Substitutions in a minibinder against a Spirochaetota nucleotidyltransferase domain protein

Target sequence: MKRLTPYEETVIRSFIEYFSSFSMIGSIVLYGSRSKGISNEYSDVDIAVVVDKVSHVKDIEKKIEEWNISKSPEILIHFLVINEDGLHKTEIGREILKGDILWSKQHRVQTTSST

Starting binder sequence: NNELSKEELEEMLRIMKEVSEELKKEGSKLVVEVVVDENGEPVPKRVRGTLREASEFMRIVYRRLGTPRQHKALVRLYKKVMAELLKQENQ

Structure prediction before any mutation:
């Protein structure tokens, strides 16, 4: 993915590594101008965090902003937390569905282990 | 050095005021009042609202700013605003 600077890629990789362990998060998606290739290095970065239930949205929003303050990256990342229902039933959800999936729980299920 | 010029600061404050008024017309109850400290840095004076409301406000402002120094200043302000809102949620 070359729509991000090396620094932005490092920050986002760290974000994914931390948040992919959260069981209610199903996917992390790059959308907006960076996904469409119409951005510059000072554009905001739009990241959607898709959770399974609406009841998790506010808790995940809080945890994301706590992470953001703690890591204190020198870029603006706009985080949008949305549940599966919002993803499929809203205009912003349709925009997110056109984005680049950076991480997905289902994408990581590749093989069954018998050992 | 990445200090804002007087013109950059005034434009940034004007844009924040405009975006705040636009969101109020759309029903937002967000409050982000900003003052300029002794170093010419915009800092929050009073903040009320949700994390989502503040994030959307900052996204819109960010998109309207025209210089890298303004963008960097907004990143610093964003973190202070979010820190204040998180503090309020924990009380």
């Amino acid at each position: 993915m070359k729509r991000l600077t090396p620094y932005e890629e490092t920050v986002i990789r760290s974000f994914i590594e931390y948040f992919s362990s959260f069981s209610m998060i199903g996917s992390i998606v790059l959308y907006g101008s960076r996904s469409k290739g119409i951005s510059n290095e000072y554009s905001d970065v739009d990241i959607a965090v898709v959770v399974d239930k609406v009841s998790h949205v506010k808790d995940i929003e809080k945890k994301i902003e706590e992470w953001n303050i703690s890591k204190s990256p020198e870029i603006l990342i706009h985080f949008l937390v949305i549940n599966e229902d919002g993803l499929h039933k809203t205009e912003i959800g349709r925009e997110i569905l056109k984005g680049d999936i950076l991480w997905s729980k289902q994408h990581r299920v590749q093989t069954t282990s018998s050992t | 050095n990445n200090e804002l010029s007087k013109e950059e600061l005034e434009e940034m404050l004007r844009i924040m005021k405009e975006v705040s008024e636009e969101l109020k017309k759309e029903g937002s109850k967000l409050v982000v009042e900003v003052v300029v400290d002794e170093n010419g840095e915009p800092v929050p004076k009073r903040v009320r609202g949700t994390l989502r409301e503040a994030s959307e406000f900052m996204r819109i402002v960010y998109r309207r700013l025209g210089t890298p120094r303004q963008h960097k200043a907004l990143v610093r302000l964003y973190k202070k605003v979010m820190a204040e809102l998180l503090k309020q949620e924990n009380q």

The target is a polymerase beta nucleotidyltransferase domain-containing protein from a Spirochaetota bacterium, and the binder is a 91-residue minibinder. The site comprises a helical face (E61, K62, E65, E66), a loop running into a strand (S72 to V81), and a patch formed by Y42, D44 and D46. Helix 2 of the starting binder presents R52 to target E61 and both R59 and R63 to the two aspartates. Helix 3 runs from target Y42, past L76 and the loop preceding it, to the helical face.

All structures and effects on binding described here are computed by a predictive model, and none is measured. Each mutant is compared with the parent sequence, meaning the best design up to that point.

1. R63Y is expected to reduce affinity greatly. In the parent sequence, R63 on helix 2 forms salt bridges with target D44 and D46. The tyrosine instead rests against target S43 and D44, and neighbouring binder residue Y62 loses its packing on D44. A neutral ring cannot complement carboxylates as arginine does, so the loss of charge pairing is the likely cause. R63 is retained.

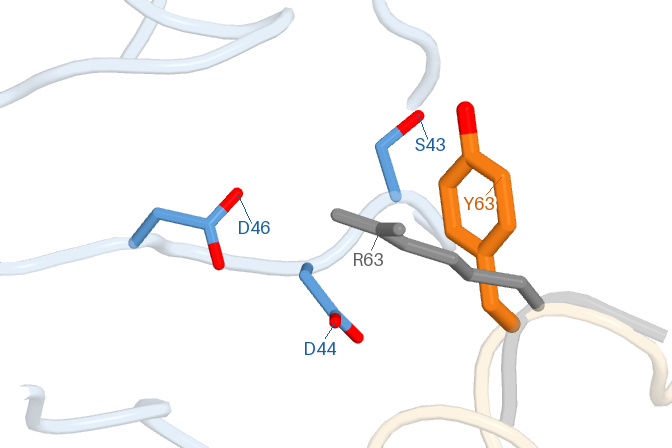
Binder substitution R63Y with target S43, D44 and D46, showing the old side chain in gray, the new one in orange and target residues in blue. In every panel, a dashed line is a polar contact in that particular model; some don't hold up in repeat predictions, and the text doesn't count them.

2. E89Q leaves predicted affinity essentially unchanged. This helix 3 position only grazes target K62, whether it holds glutamate or glutamine. The negative charge seems to contribute little, despite the nearby lysine, and the substitution is not adopted.

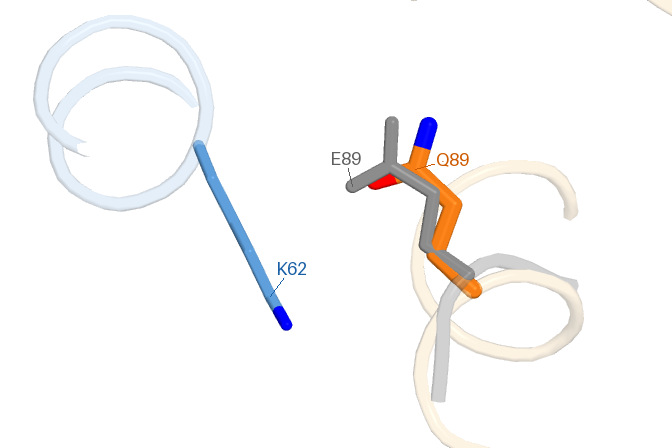
Binder substitution E89Q beside target K62.

3. N90Y is expected neither to enhance nor to reduce affinity appreciably. N90, at the end of helix 3, hydrogen bonds to target K62, whereas the longer tyrosine bonds to target E66. Elsewhere, binder R63 loses its salt bridge to target D46. These changes have no evident net effect, and the parent sequence stands.

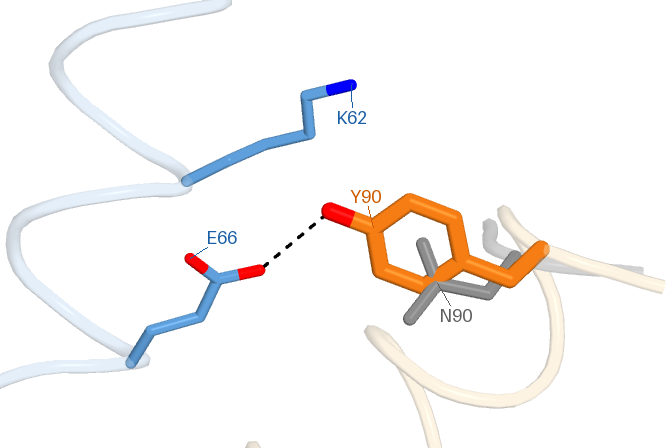
Binder substitution N90Y with target K62 and E66.

4. For A83P, a large reduction in affinity is expected. A83 in helix 3 scarcely reaches target I69, while proline packs against it. The surrounding interface also shifts: binder Y78 gains a hydrogen bond to target N68, binder K79 a salt bridge to target E74, and binder M82 a contact with I69. In exchange, binder L51 and V75 stop packing on target K62 and L76, respectively, and binder R52 loses its hydrogen bond to the backbone of target V81. Proline lacks the amide hydrogen that a helix needs, so it probably distorts helix 3 and changes how the binder sits. Alanine is kept.

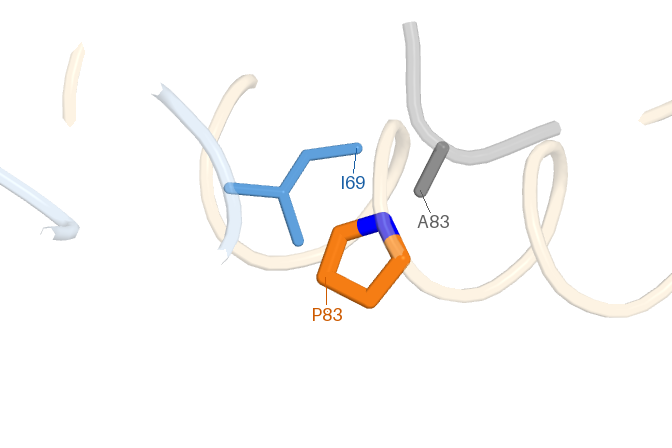
Binder substitution A83P beside target I69.

5. N90D has little effect on expected affinity. The hydrogen bond from asparagine to target K62 becomes a salt bridge from aspartate. An ion pair at the rim of an interface competes with water, which may be why the matching charge brings no clear benefit. The mutant is not carried forward.

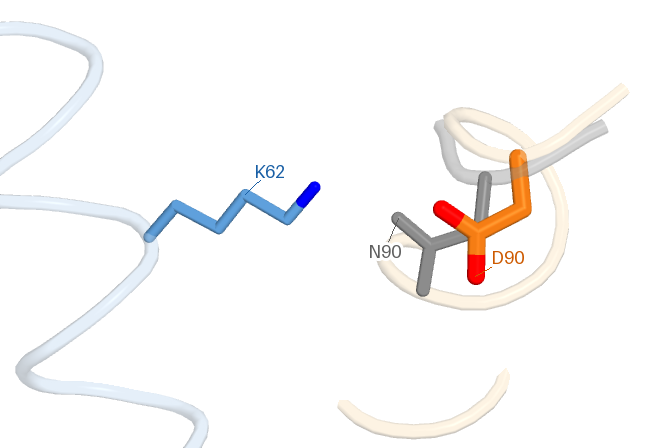
Binder substitution N90D with target K62.

6. With P68R, predicted affinity stays about the same. P68, early in helix 3, lies against target Y42, but arginine only brushes that ring. The hydrogen bond from binder K79 to target S72 is also lost. Neither contact appears essential in this setting, and the parent sequence is unchanged.

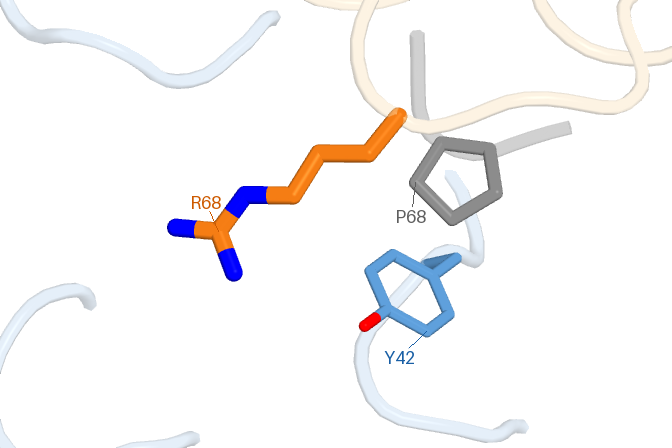
Binder substitution P68R beside target Y42.

7. E56L is expected to reduce affinity. E56 on helix 2 makes only marginal contact with target H78, and leucine makes no consistent contact with the target, so the contacts do not readily explain the result. The glutamate may help to position nearby binder arginines, although this is conjecture. E56 stays.

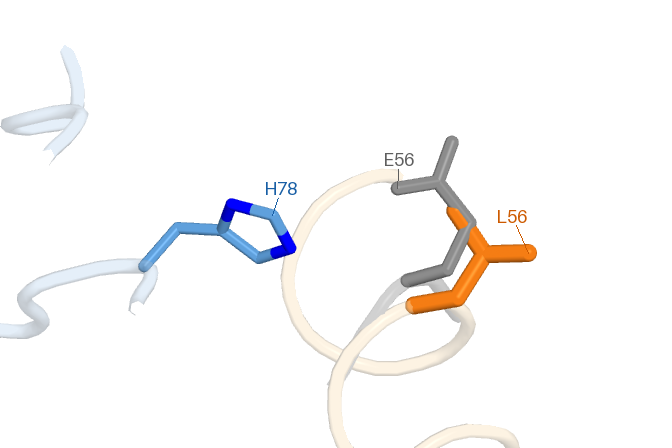
Binder substitution E56L with target H78.

8. R59T is expected to enhance affinity. R59 on helix 2 forms salt bridges with target D44 and D46 and lies against target H78. Threonine keeps only the H78 contact, and binder L51 no longer packs on target E65. These losses do not themselves account for a gain. One possibility is that binder R63, a helical turn away, already satisfies the aspartates, and that a short neutral residue relieves crowding or repulsion between the arginines. The R59T mutant becomes the parent sequence.

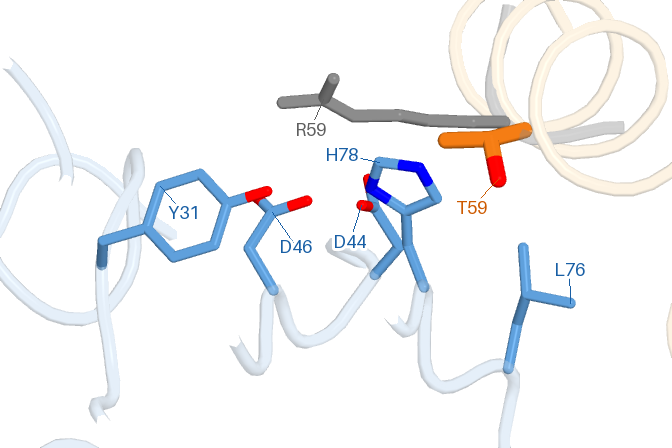
Binder substitution R59T with target Y31, D44, D46, L76 and H78.

9. Y62S lowers the expected affinity. In the new parent sequence, Y62 on helix 2 hydrogen bonds to the backbone of target Y42 and packs among Y42, S43, D44 and L76. Serine retains only glancing contact with this patch. Elsewhere, binder L51 and H71 gain packing on target E65 and Y42, respectively, while binder Y78 loses its packing on E65. The tyrosine appears to fill a space between the target loop and strand that serine is too short to span, and it is retained.

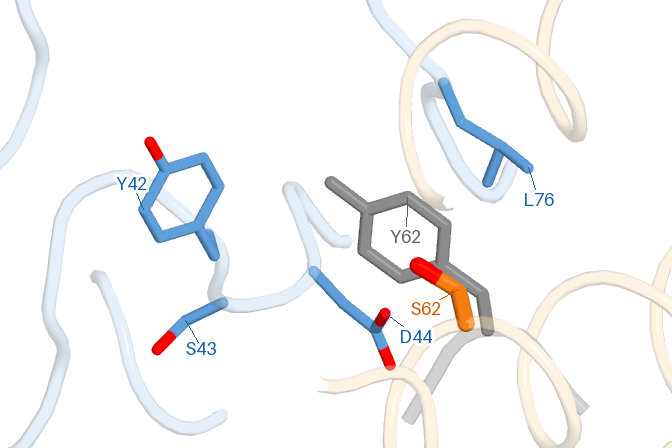
Binder substitution Y62S with target Y42, S43, D44 and L76.

10. S55W is expected to reduce affinity sharply. In the parent sequence, S55 on helix 2 lightly touches target H78 and F79. With tryptophan, the binder cannot be placed reliably on the target, so no new contacts can be assigned. The indole is plausibly too bulky for the gap between the binder helix and the target strand. Serine is kept.

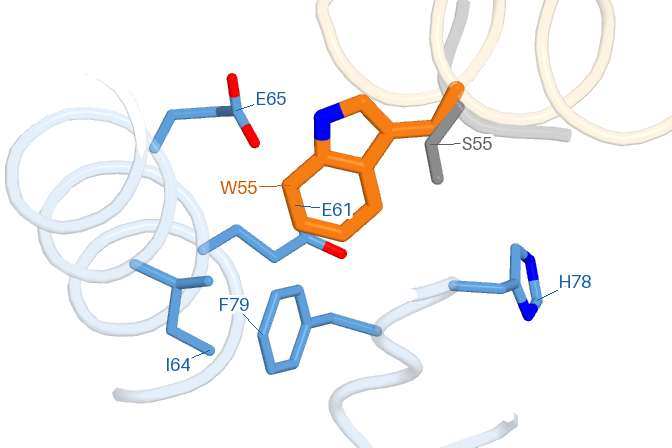
Binder substitution S55W with target E61, I64, E65, H78 and F79.

11. No appreciable change in affinity is expected from E89Y. The faint contact between glutamate and target K62 disappears, and tyrosine finds no stable partner on the target. As with glutamine, this suggests that position 89 lies outside the working interface. The substitution is set aside.

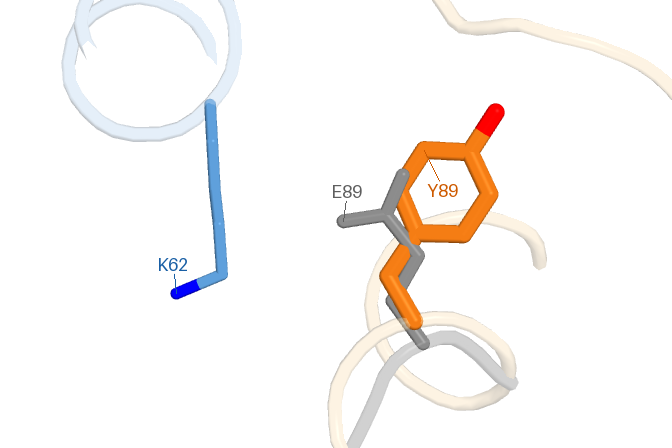
Binder substitution E89Y beside target K62.

12. L86K brings a steep fall in predicted affinity. L86 on helix 3 nestles against target K62, E65 and E66, but the lysine mutant yields no dependable binding arrangement. Although these target residues are charged, their side chains have nonpolar stems against which leucine can pack. Lysine probably fits that surface poorly and places a positive charge close to K62, which the nearby glutamates seem unable to offset. L86 remains.

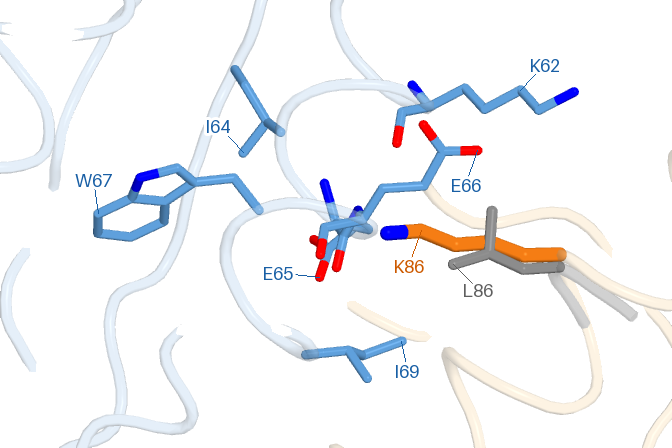
Binder substitution L86K, overlaid on the pose of the parent sequence, with target K62, I64, E65, E66, W67 and I69.

13. R52K is expected to reduce affinity substantially. R52 on helix 2 forms a salt bridge with target E61 and a hydrogen bond to the backbone of target V81, whereas lysine only skims E61. Binder Y62 also loses its bond to the backbone of target Y42, binder Y78 its packing on target E65, and binder K79 its hydrogen bond to target S72. Positive charge alone thus appears insufficient. The longer reach and branched donor group of arginine probably let it link the target helix and strand, steadying the rest of the interface. R52 is kept.

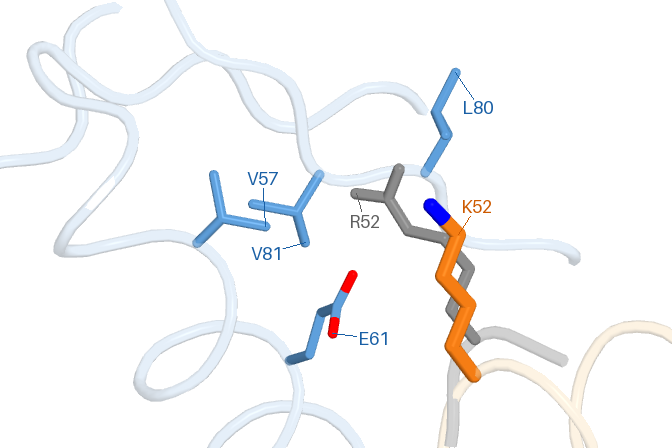
Binder substitution R52K with target V57, E61, L80 and V81.

14. The E89T mutant is expected to bind about as well as the parent sequence. Threonine, like glutamate, makes only slight contact with target K62, again suggesting that side-chain size and charge matter little here. It is not adopted.

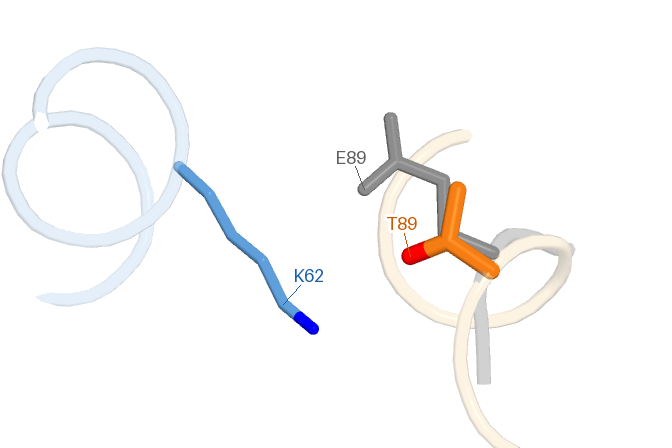
Binder substitution E89T beside target K62.

15. A83L is close to neutral for predicted affinity. Leucine turns the marginal contact of alanine with target I69 into definite packing, without evident reward, and the parent sequence stands. Since leucine and proline both reach I69, the earlier penalty for proline more likely arises from backbone geometry than from added bulk.

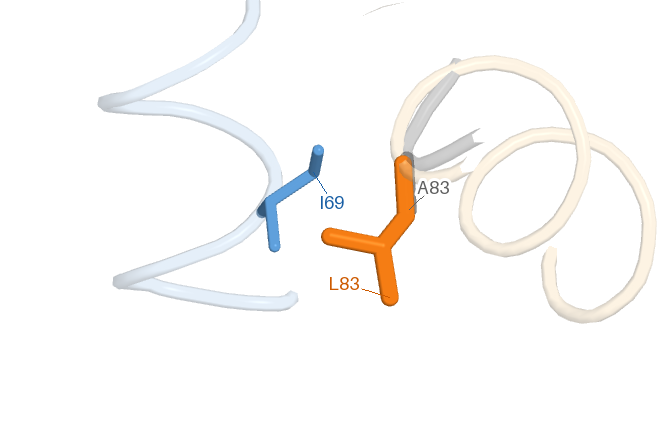
Binder substitution A83L with target I69.

16. Enhanced affinity is expected for Y78R. Y78 on helix 3 hydrogen bonds to target E65 and packs against both E65 and L76. Arginine forms a salt bridge with E65 while preserving the L76 contact. Next to it, binder K79 gains packing on target I69 and gives up its hydrogen bonds to the backbones of target S72 and P73. Arginine seems suited to this mixed surface, offering a charge to the glutamate and a long stem that can lie against the leucine. The substitution is carried forward, making R59T+Y78R the parent sequence.

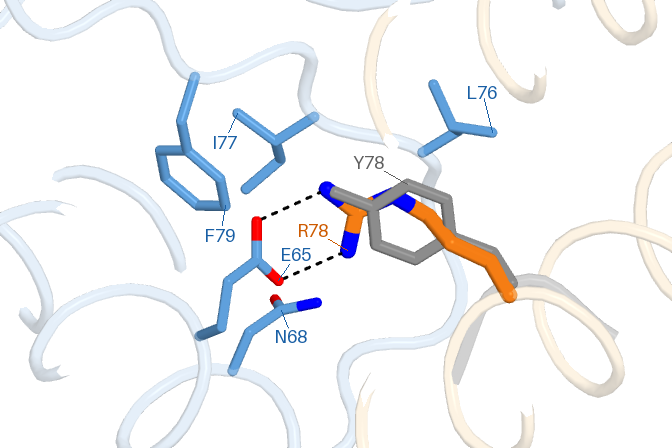
Binder substitution Y78R with target E65, N68, L76, I77 and F79.

17. P68S is expected to leave affinity much as it is. The packing of proline against target Y42 dwindles to a light touch with serine. Together with the arginine mutant, this suggests that close contact from position 68 is dispensable. The parent sequence is unchanged.

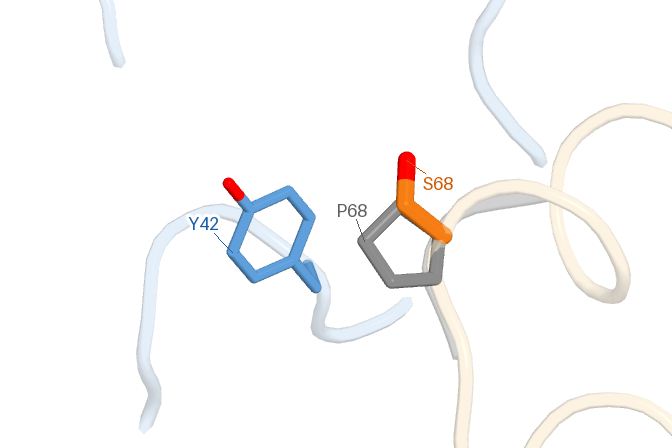
Binder substitution P68S beside target Y42.

18. N90E makes no clear difference to predicted affinity. The hydrogen bond to target K62 is lost, and glutamate forms no persistent contact in its place. A hydrogen bond, a salt bridge and no contact have all given similar outcomes at position 90, so this end of helix 3 probably contributes little. Asparagine stays.

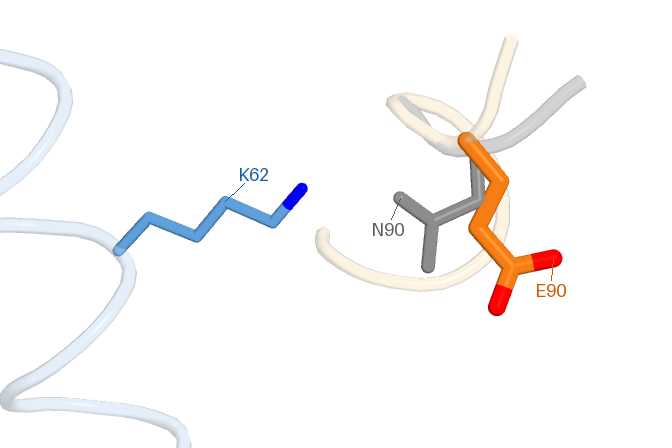
Binder substitution N90E with target K62.

19. R78I is expected to reduce affinity severely. Isoleucine still packs against target L76 but cannot form the salt bridge to target E65. Binder K79 regains its hydrogen bond to the backbone of target P73, while losing its packing on target I69 and its hydrogen bond to target S72. Tyrosine, arginine and isoleucine all contact L76, so the distinguishing feature appears to be a polar interaction with E65, preferably a charged one. R78 is retained.

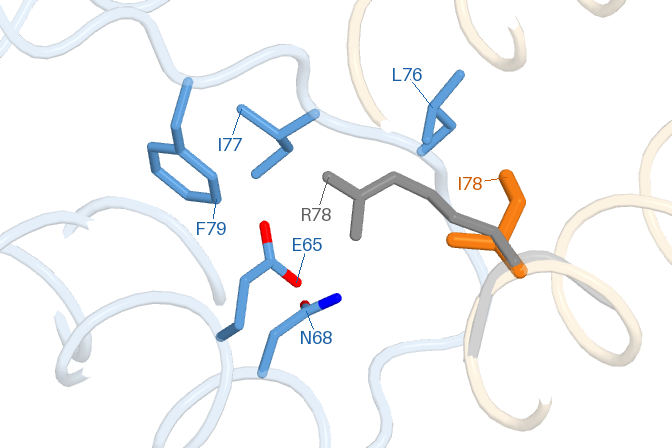
Binder substitution R78I with target E65, N68, L76, I77 and F79.

The best design overall is R59T+Y78R. It is expected to have much higher affinity than the starting binder, and its interface is predicted with confidence.

Final binder sequence: NNELSKEELEEMLRIMKEVSEELKKEGSKLVVEVVVDENGEPVPKRVRGTLREASEFMTIVYRRLGTPRQHKALVRLRKKVMAELLKQENQ

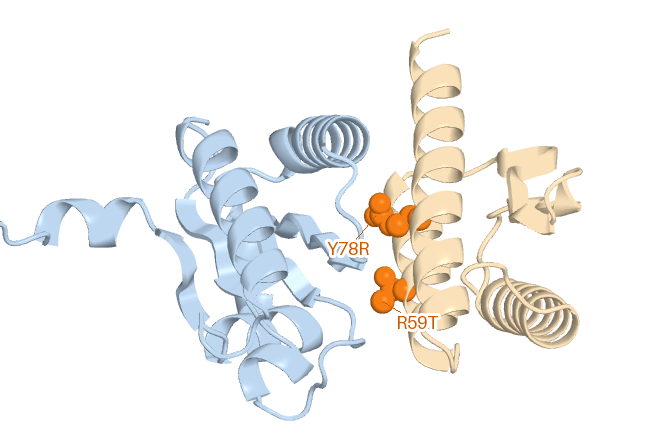
The whole final complex, with the target in pale blue, the binder in pale orange and the side chains introduced by R59T+Y78R as orange spheres.

The predictions favor a binder that meets the acidic groups of this target with well-placed arginines: R52 for target E61 and the V81 backbone, R63 for target D44 and D46, and R78 for target E65. More positive charge is not always preferred, since threonine outperforms arginine at binder position 59, beside target H78. The favored packing residues are a tyrosine at binder position 62, between target Y42 and L76, and a leucine at position 86, against the target helix. Binder L51, V75, K79 and M82 also line the interface, but their preferences are untested.

The predictions disfavor lysine at binder positions 52 and 86, tyrosine in place of R63, a short side chain at 62 and a purely nonpolar one at 78. They also argue for keeping position 55 small, retaining E56 and avoiding proline within helix 3 at position 83. Binder positions 68, 89 and 90 tolerate every substitution tried, and position 83 accepts leucine, but none of these changes offers a clear gain in predicted affinity.